Nanobody substitutions against p53 and DNA damage-regulated protein 1

The target is p53 and DNA damage-regulated protein 1 from Fungi incertae sedis: MEYIPILTERERLAEDILTNKQLAIDYDRTRNTNREALAKLKKEPLNSQKNVWVNLGDFFVKLEKDNVKTYIEKDQKNLEKEISSLRDTIKQKTMELEKLETGEIKKMKGFELRGITANDLYNITGVNKEFGFDE

The starting nanobody, numbered sequentially like the target: EVQLVESGGGLVQPGGSLRLSCAASGFTFSRRSFSWVRQAPGKGLEWIGRISPVGTTNYNPSLKSLVTISRDNSKNTLYLQMNSLRAEDTATYYCATSRNAFLEISFDYWGQGTTVTVSS

Backbone model:
């Protein structure tokens, strides 16, 4: 009985960690694309222009370059805050998962069984290193 | 299926206020940028503004004082608040979603629109 609630909690924590890691990946991609956009605004021909045409698919809109730059810089600040928050949440939930699995492994070693580690459940190749989620 | 459904349009008197909603389904709402776009009768499309996944807004300068875009990720809903409405604000209002890169925007999906009429 106690193992069933623990396994369900492990699965819930692992799903939360995966979801938050995927969101951090998406935000990092946006951060990189915004960085490229800011670099484009510093280069010719845009550097010498007051206005930029933004392609919205079916039409173009003319916007003042300084306002576009301000929007992108504000979005970068908000993205940094959200990525930092996601990193903290992932760390906390990872520690909670490891505490559950450490207790589970100790119980299973009393029966000479190998437990399942946090890495076995939520390891995403490369993501932990890229975003600093590893400890 | 990806769906965007606008609502909240109707008849409003000059000087009035109106809040439009855009309900989204079939994709992860919290990961997308959204724009409001309008089309007055007999005119082209006019971009109203945009909101990023993290809440950063950018507005058409000519409409900036009249509109506010917000989002509620828990309800998968985008909002457009319009104040001090004038006859020239009569239009069909659309919500649209796009990739998050501002200078490489292309609207992937559009709603069918909701009509706002500003008349005495």
């Amino acid at each position: 009985m106690e193992y069933i609630p623990i396994l369900t909690e492990r699965e819930r924590l692992a799903e939360d960690i995966l979801t938050n890691k995927q969101l951090a990946i998406d935000y990092d991609r946006t951060r990189n694309t915004n960085r490229e956009a800011l670099a484009k605004l510093k280069k010719e021909p845009l550097n010498s222009q007051k206005n930029v045409w933004v392609n919205l698919g079916d039409f173009f809109v003319k916007l003042e370059k300084d306002n576009v730059k301000t929007y992108i810089e504000k979005d970068q600040k908000n993205l940094e805050k959200e990525i930092s928050s996601l990193r903290d949440t992932i760390k906390q939930k990872t520690m909670e998962l490891e505490k559950l699995e450490t207790g589970e492994i100790k119980k299973m070693k009393g029966f000479e069984l190998r437990g399942i580690t946090a890495n076995d459940l939520y390891n995403i190749t490369g993501v932990n290193k890229e975003f600093g989620f590893d400890e | 299926e990806v769906q965007l459904v606008e609502s909240g349009g109707g008849l409003v008197q000059p000087g009035g206020s109106l809040r439009l909603s855009c309900a989204a389904s079939g994709f992860t709402f919290s990961r997308r940028s959204f724009s409001w776009v309008r089309q007055a009768p007999g005119k082209g499309l006019e971009w109203i503004g945009r909101i990023s996944p993290v809440g950063t807004t950018n507005y058409n300068p000519s409409l900036k004082s009249l509109v506010t875009i917000s989002r509620d990720n828990s309800k998968n809903t985008l909002y457009l608040q319009m104040n001090s409405l004038r006859a020239e604000d009569t239009a069909t209002y659309y919500c649209a979603t796009s990739r998050n890169a501002f200078l490489e925007i292309s609207f992937d999906y559009w709603g069918q629109g909701t009509t706002v009429t500003v008349s005495s």

All structures and binding effects here are computed predictions, not experimental measurements.

1. What does p.Pro53Ala do in the binder's CDR2? It ranks lower, so the starting design remains the current lead. Pro53 only grazes target Tyr27, and the alanine variant cannot be placed reliably. Such a faint contact does not explain the loss.

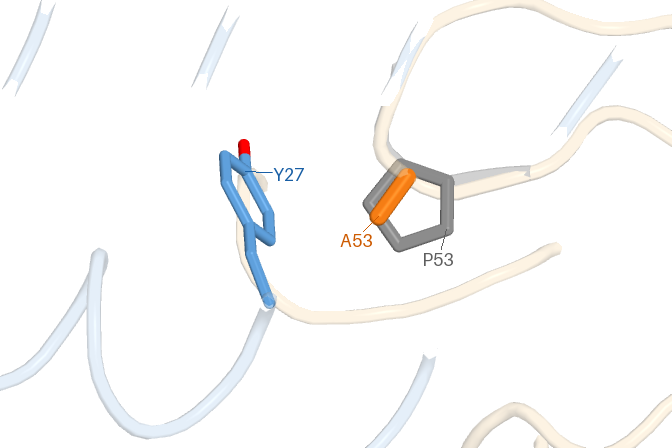
Binder p.Pro53Ala beside target Tyr27, with the old side chain gray, the new one orange and the target blue. The close-ups each come from a single predicted structure, whose polar contacts are dashed; a bond that most other predictions lack is treated as absent in the text.

2. How does p.Arg31Asn fare in CDR1? It is predicted to be tolerated, but is not kept. Arg31 rests against target Asp26 and forms a salt bridge with it. Asparagine stays in contact and makes a hydrogen bond instead, suggesting that a neutral polar partner is enough here.

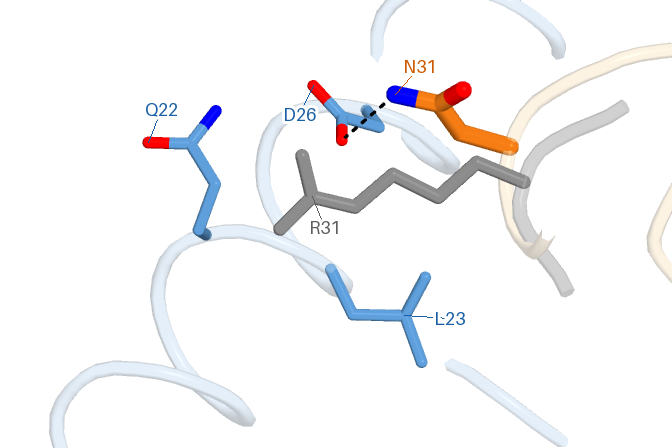
Binder p.Arg31Asn with target Gln22, Leu23 and Asp26.

3. What follows from p.Thr56Leu in CDR2? The variant comes out behind in the prediction and is dropped. Thr56 lies against target Tyr71, Lys74 and Asp75 and hydrogen-bonds to Asp75 and Asn78. Leucine yields no dependable pose; a larger side chain without a hydroxyl probably suits this polar stretch of helix poorly.

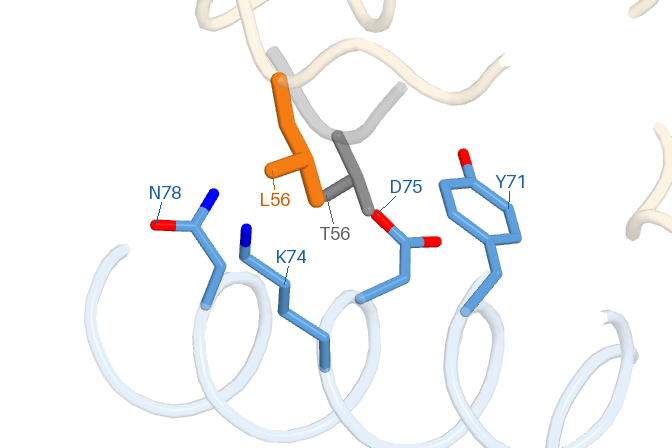
Binder p.Thr56Leu with target Tyr71, Lys74, Asp75 and Asn78.

4. What is the effect of p.Glu104Leu in CDR3? It is predicted to be damaging, and the current lead stands. Glu104 forms a salt bridge with target Lys40, which leucine cannot do. That may account for the drop, although the variant's own contacts are uncertain.

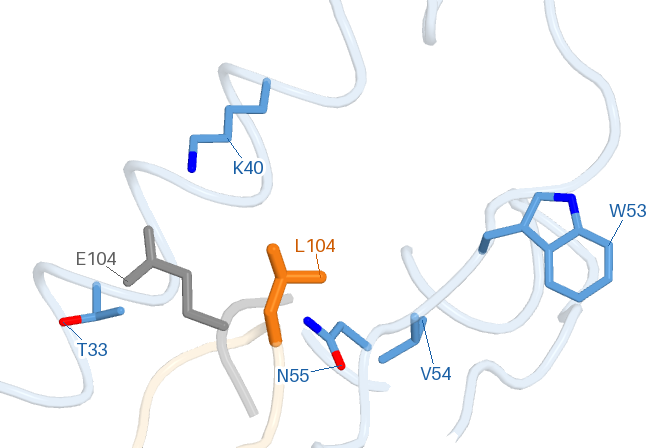
Binder p.Glu104Leu, overlaid on the earlier pose, with target Thr33, Lys40, Trp53, Val54 and Asn55.

5. Where does p.Thr56Asp rank? Lower than the current lead, so threonine stays. The variant's placement is unresolved, but aspartate would bring a negative charge to where threonine hydrogen-bonds with target Asp75. Together with step 3, this suggests a preference for a small, neutral hydrogen-bond donor.

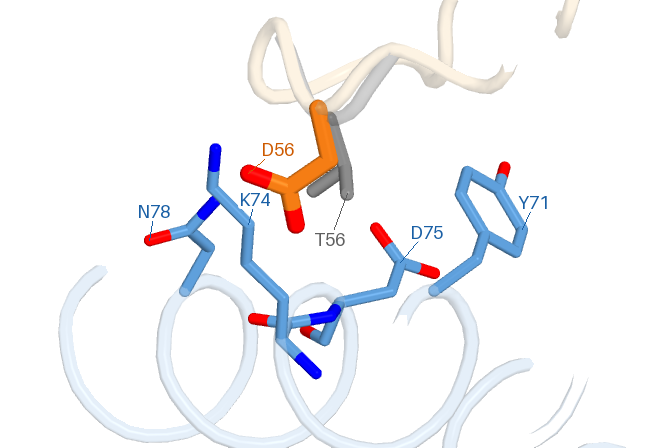
Binder p.Thr56Asp, overlaid on the earlier pose, with target Tyr71, Lys74, Asp75 and Asn78.

6. How does CDR3 respond to p.Ala101Val? The design comes out behind in the prediction and is set aside. Ala101 sits against Thr33 on a target helix. No trustworthy arrangement emerges for valine, whose branched side chain may be too bulky for the space.

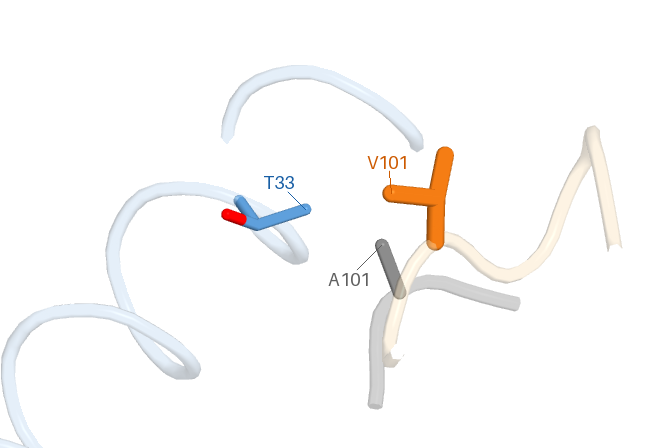
Binder p.Ala101Val beside target Thr33.

7. What about p.Ala101Gly at the same position? It comes out ahead in the prediction and gives the new current lead. Where alanine presses on target Thr33, glycine hardly reaches it. Given the valine result, less bulk or a freer backbone may help the loop settle against the helix.

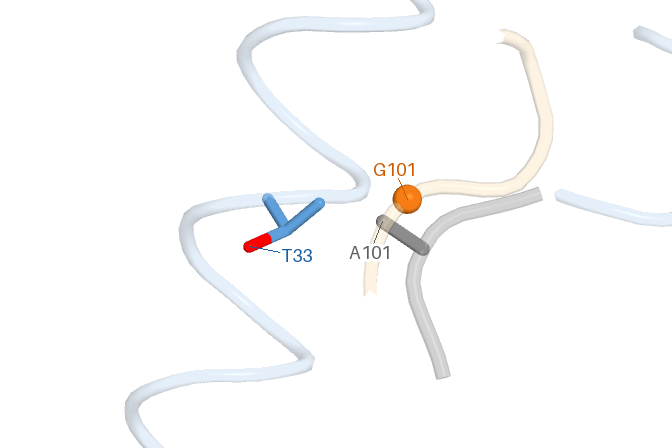
Binder p.Ala101Gly beside target Thr33.

8. What does p.Leu103Phe do in CDR3? It is predicted to be advantageous and is carried forward. In the current lead, Leu103 contacts target Ala37 and Lys40. Phenylalanine also reaches Leu41 and Leu46, and its backbone hydrogen-bonds to that of target Asn55. Filling this largely hydrophobic patch appears to outweigh losing the salt bridge between binder Glu104 and target Lys40.

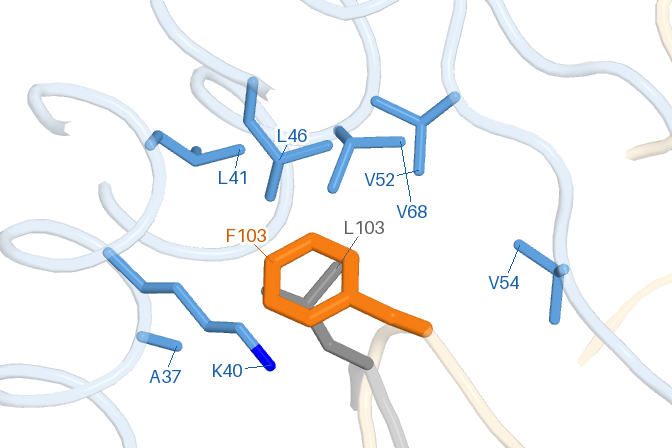
Binder p.Leu103Phe among target residues including Ala37, Lys40, Leu41 and Leu46.

9. How does p.Ser52Lys fare in CDR2? It ranks far lower and is discarded. Ser52 hydrogen-bonds to target Asp75. Lysine could in principle pair with that acid, yet the variant has no convincing pose. The long side chain probably does not fit where serine does.

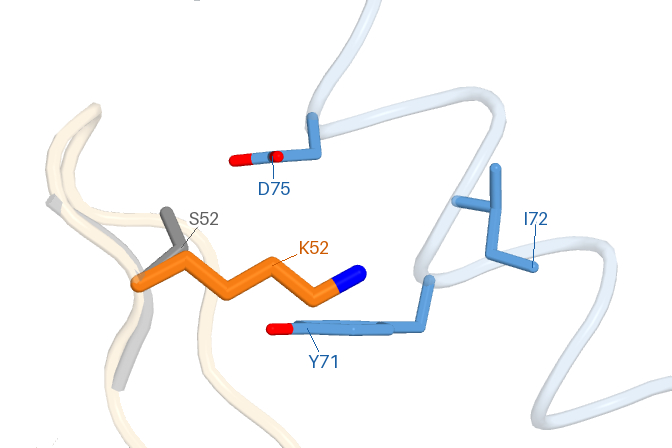
Binder p.Ser52Lys, overlaid on the earlier pose, with target Tyr71, Ile72 and Asp75.

10. What comes of p.Thr57Met in CDR2? It is predicted to be damaging, leaving the current lead unchanged. Threonine and methionine both merely brush target Tyr71, so the contacts offer no explanation.

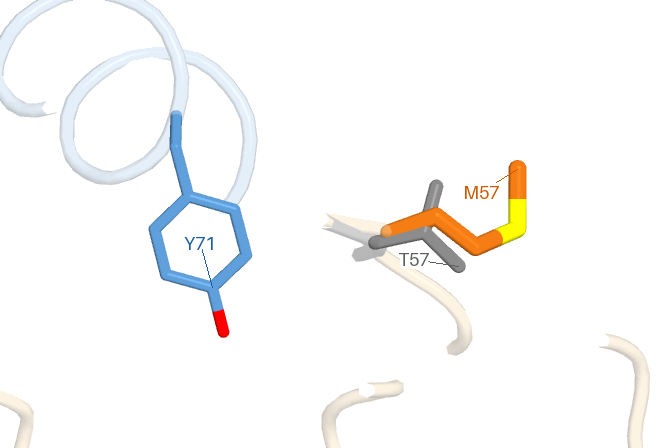
Binder p.Thr57Met beside target Tyr71.

11. Where does p.Ser30Arg in CDR1 place the design? It ranks higher and becomes the current lead. Ser30 scarcely meets target Leu23 and Tyr27. Arginine lies against Leu23, makes a backbone hydrogen bond to Tyr27 and forms a salt bridge with target Glu82, while binder Pro53 now settles onto Tyr27. Length and positive charge plausibly both contribute.

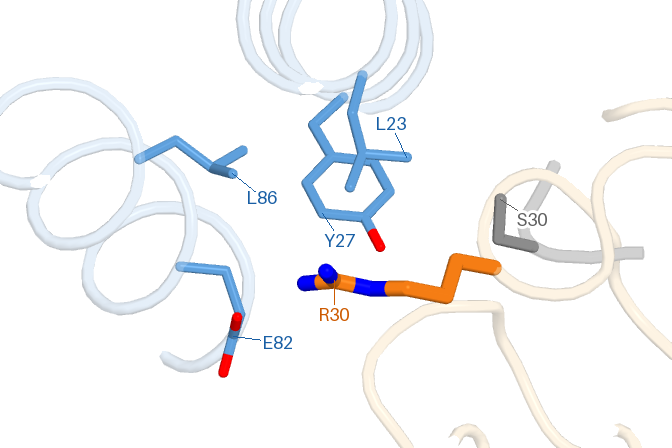
Binder p.Ser30Arg with target Leu23, Tyr27, Glu82 and Leu86.

12. What is the effect of p.Phe103Met? It comes out behind in the prediction, so phenylalanine stays. Methionine retains target Ala37 but gives up Lys40, Leu41, Leu46 and the backbone bond to Asn55. Binder Phe102 trades target Ile72 for Val54 and Leu63, binder Glu104 leaves target Asn55, and binder Arg30 loses its salt bridge. A rigid ring seems to anchor the loop better than methionine or leucine.

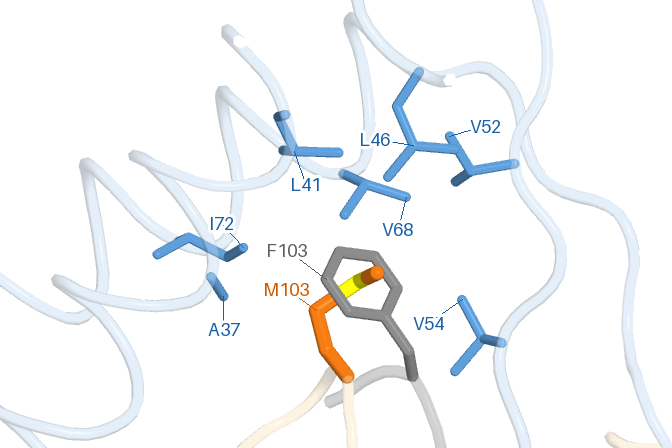
Binder p.Phe103Met among target residues including Ala37, Leu41, Leu46, Val54 and Ile72.

13. How does p.Pro53Ala fare in the current lead? This time it ranks about level, and proline is retained. Alanine only skims target Tyr27, where proline lies snugly, and binder Phe103 loses contact with target Leu46. The contrast with step 1 suggests that a substitution's cost depends on the rest of the interface.

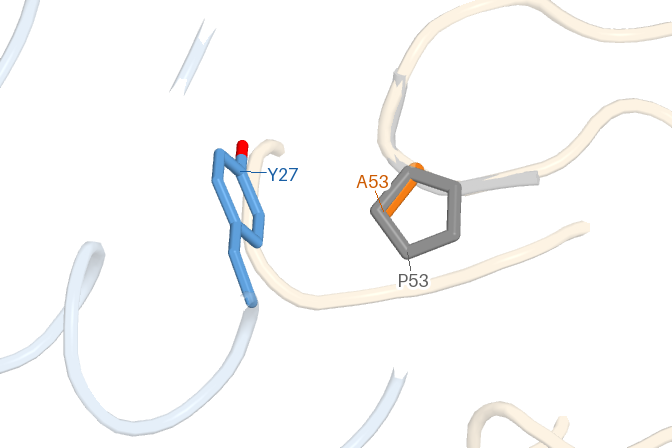
Binder p.Pro53Ala in the later design, beside target Tyr27.

14. What does p.Tyr59His do in CDR2? It is predicted to be tolerated, without displacing the current lead. Either ring makes only marginal contact with target Leu63, consistent with a position that contributes little to the interface.

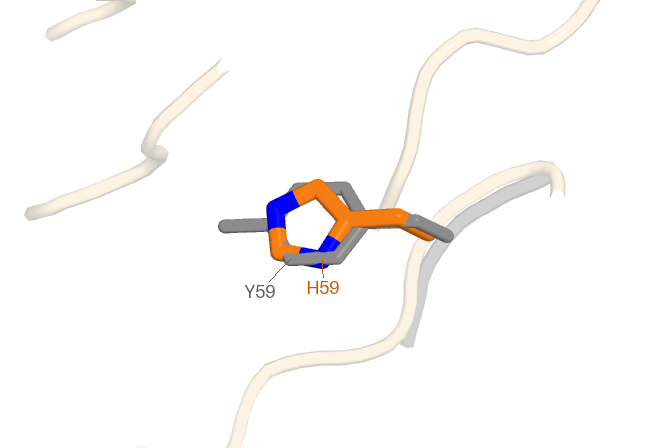
Binder p.Tyr59His, with no target residue near enough to draw.

15. What follows from p.Thr57Val? It comes out roughly even in the prediction and is not adopted. Valine, like threonine, just grazes target Tyr71. Since methionine ranks lower here, a compact, branched shape may matter more than the hydroxyl. Binder Trp47 loses contact with target Leu63 at no evident cost.

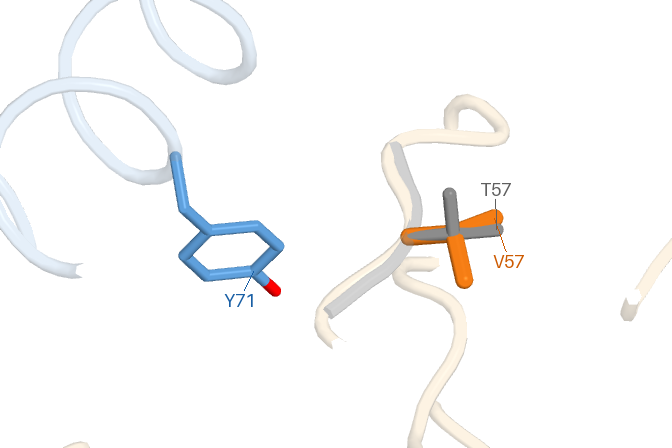
Binder p.Thr57Val beside target Tyr71.

The best design overall combines p.Ser30Arg, p.Ala101Gly and p.Leu103Phe. It ranks far higher than the start, and its interface is predicted with moderate confidence.

Its sequence is: EVQLVESGGGLVQPGGSLRLSCAASGFTFRRRSFSWVRQAPGKGLEWIGRISPVGTTNYNPSLKSLVTISRDNSKNTLYLQMNSLRAEDTATYYCATSRNGFFEISFDYWGQGTTVTVSS

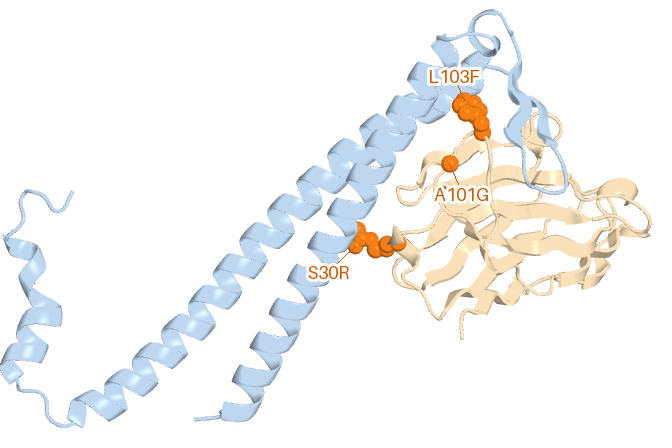
The final complex, with the target pale blue, the binder pale orange and side chains that differ from the start as orange spheres.

Against this target, the predictions favor a CDR3 with glycine at 101 and an aromatic ring at 103, facing target Ala37, Leu41 and Leu46. Binder Phe102, Ile105 and Phe107 add hydrophobic contacts, and the backbones of 103 and 105 pair with target Asn55. Framework Val37, Leu45 and Trp47 cover target Phe59, though their importance is untested.

In the other binder loops, the predictions favor a long, positive side chain at 30 to reach target Glu82, and small hydroxyl-bearing residues at 52 and 56 to meet target Asp75. Position 31 accepts arginine or asparagine, and 57 threonine or valine. They disfavor lysine at 52 above all, along with leucine or aspartate at 56, methionine at 57 or 103, valine at 101 and leucine at 104.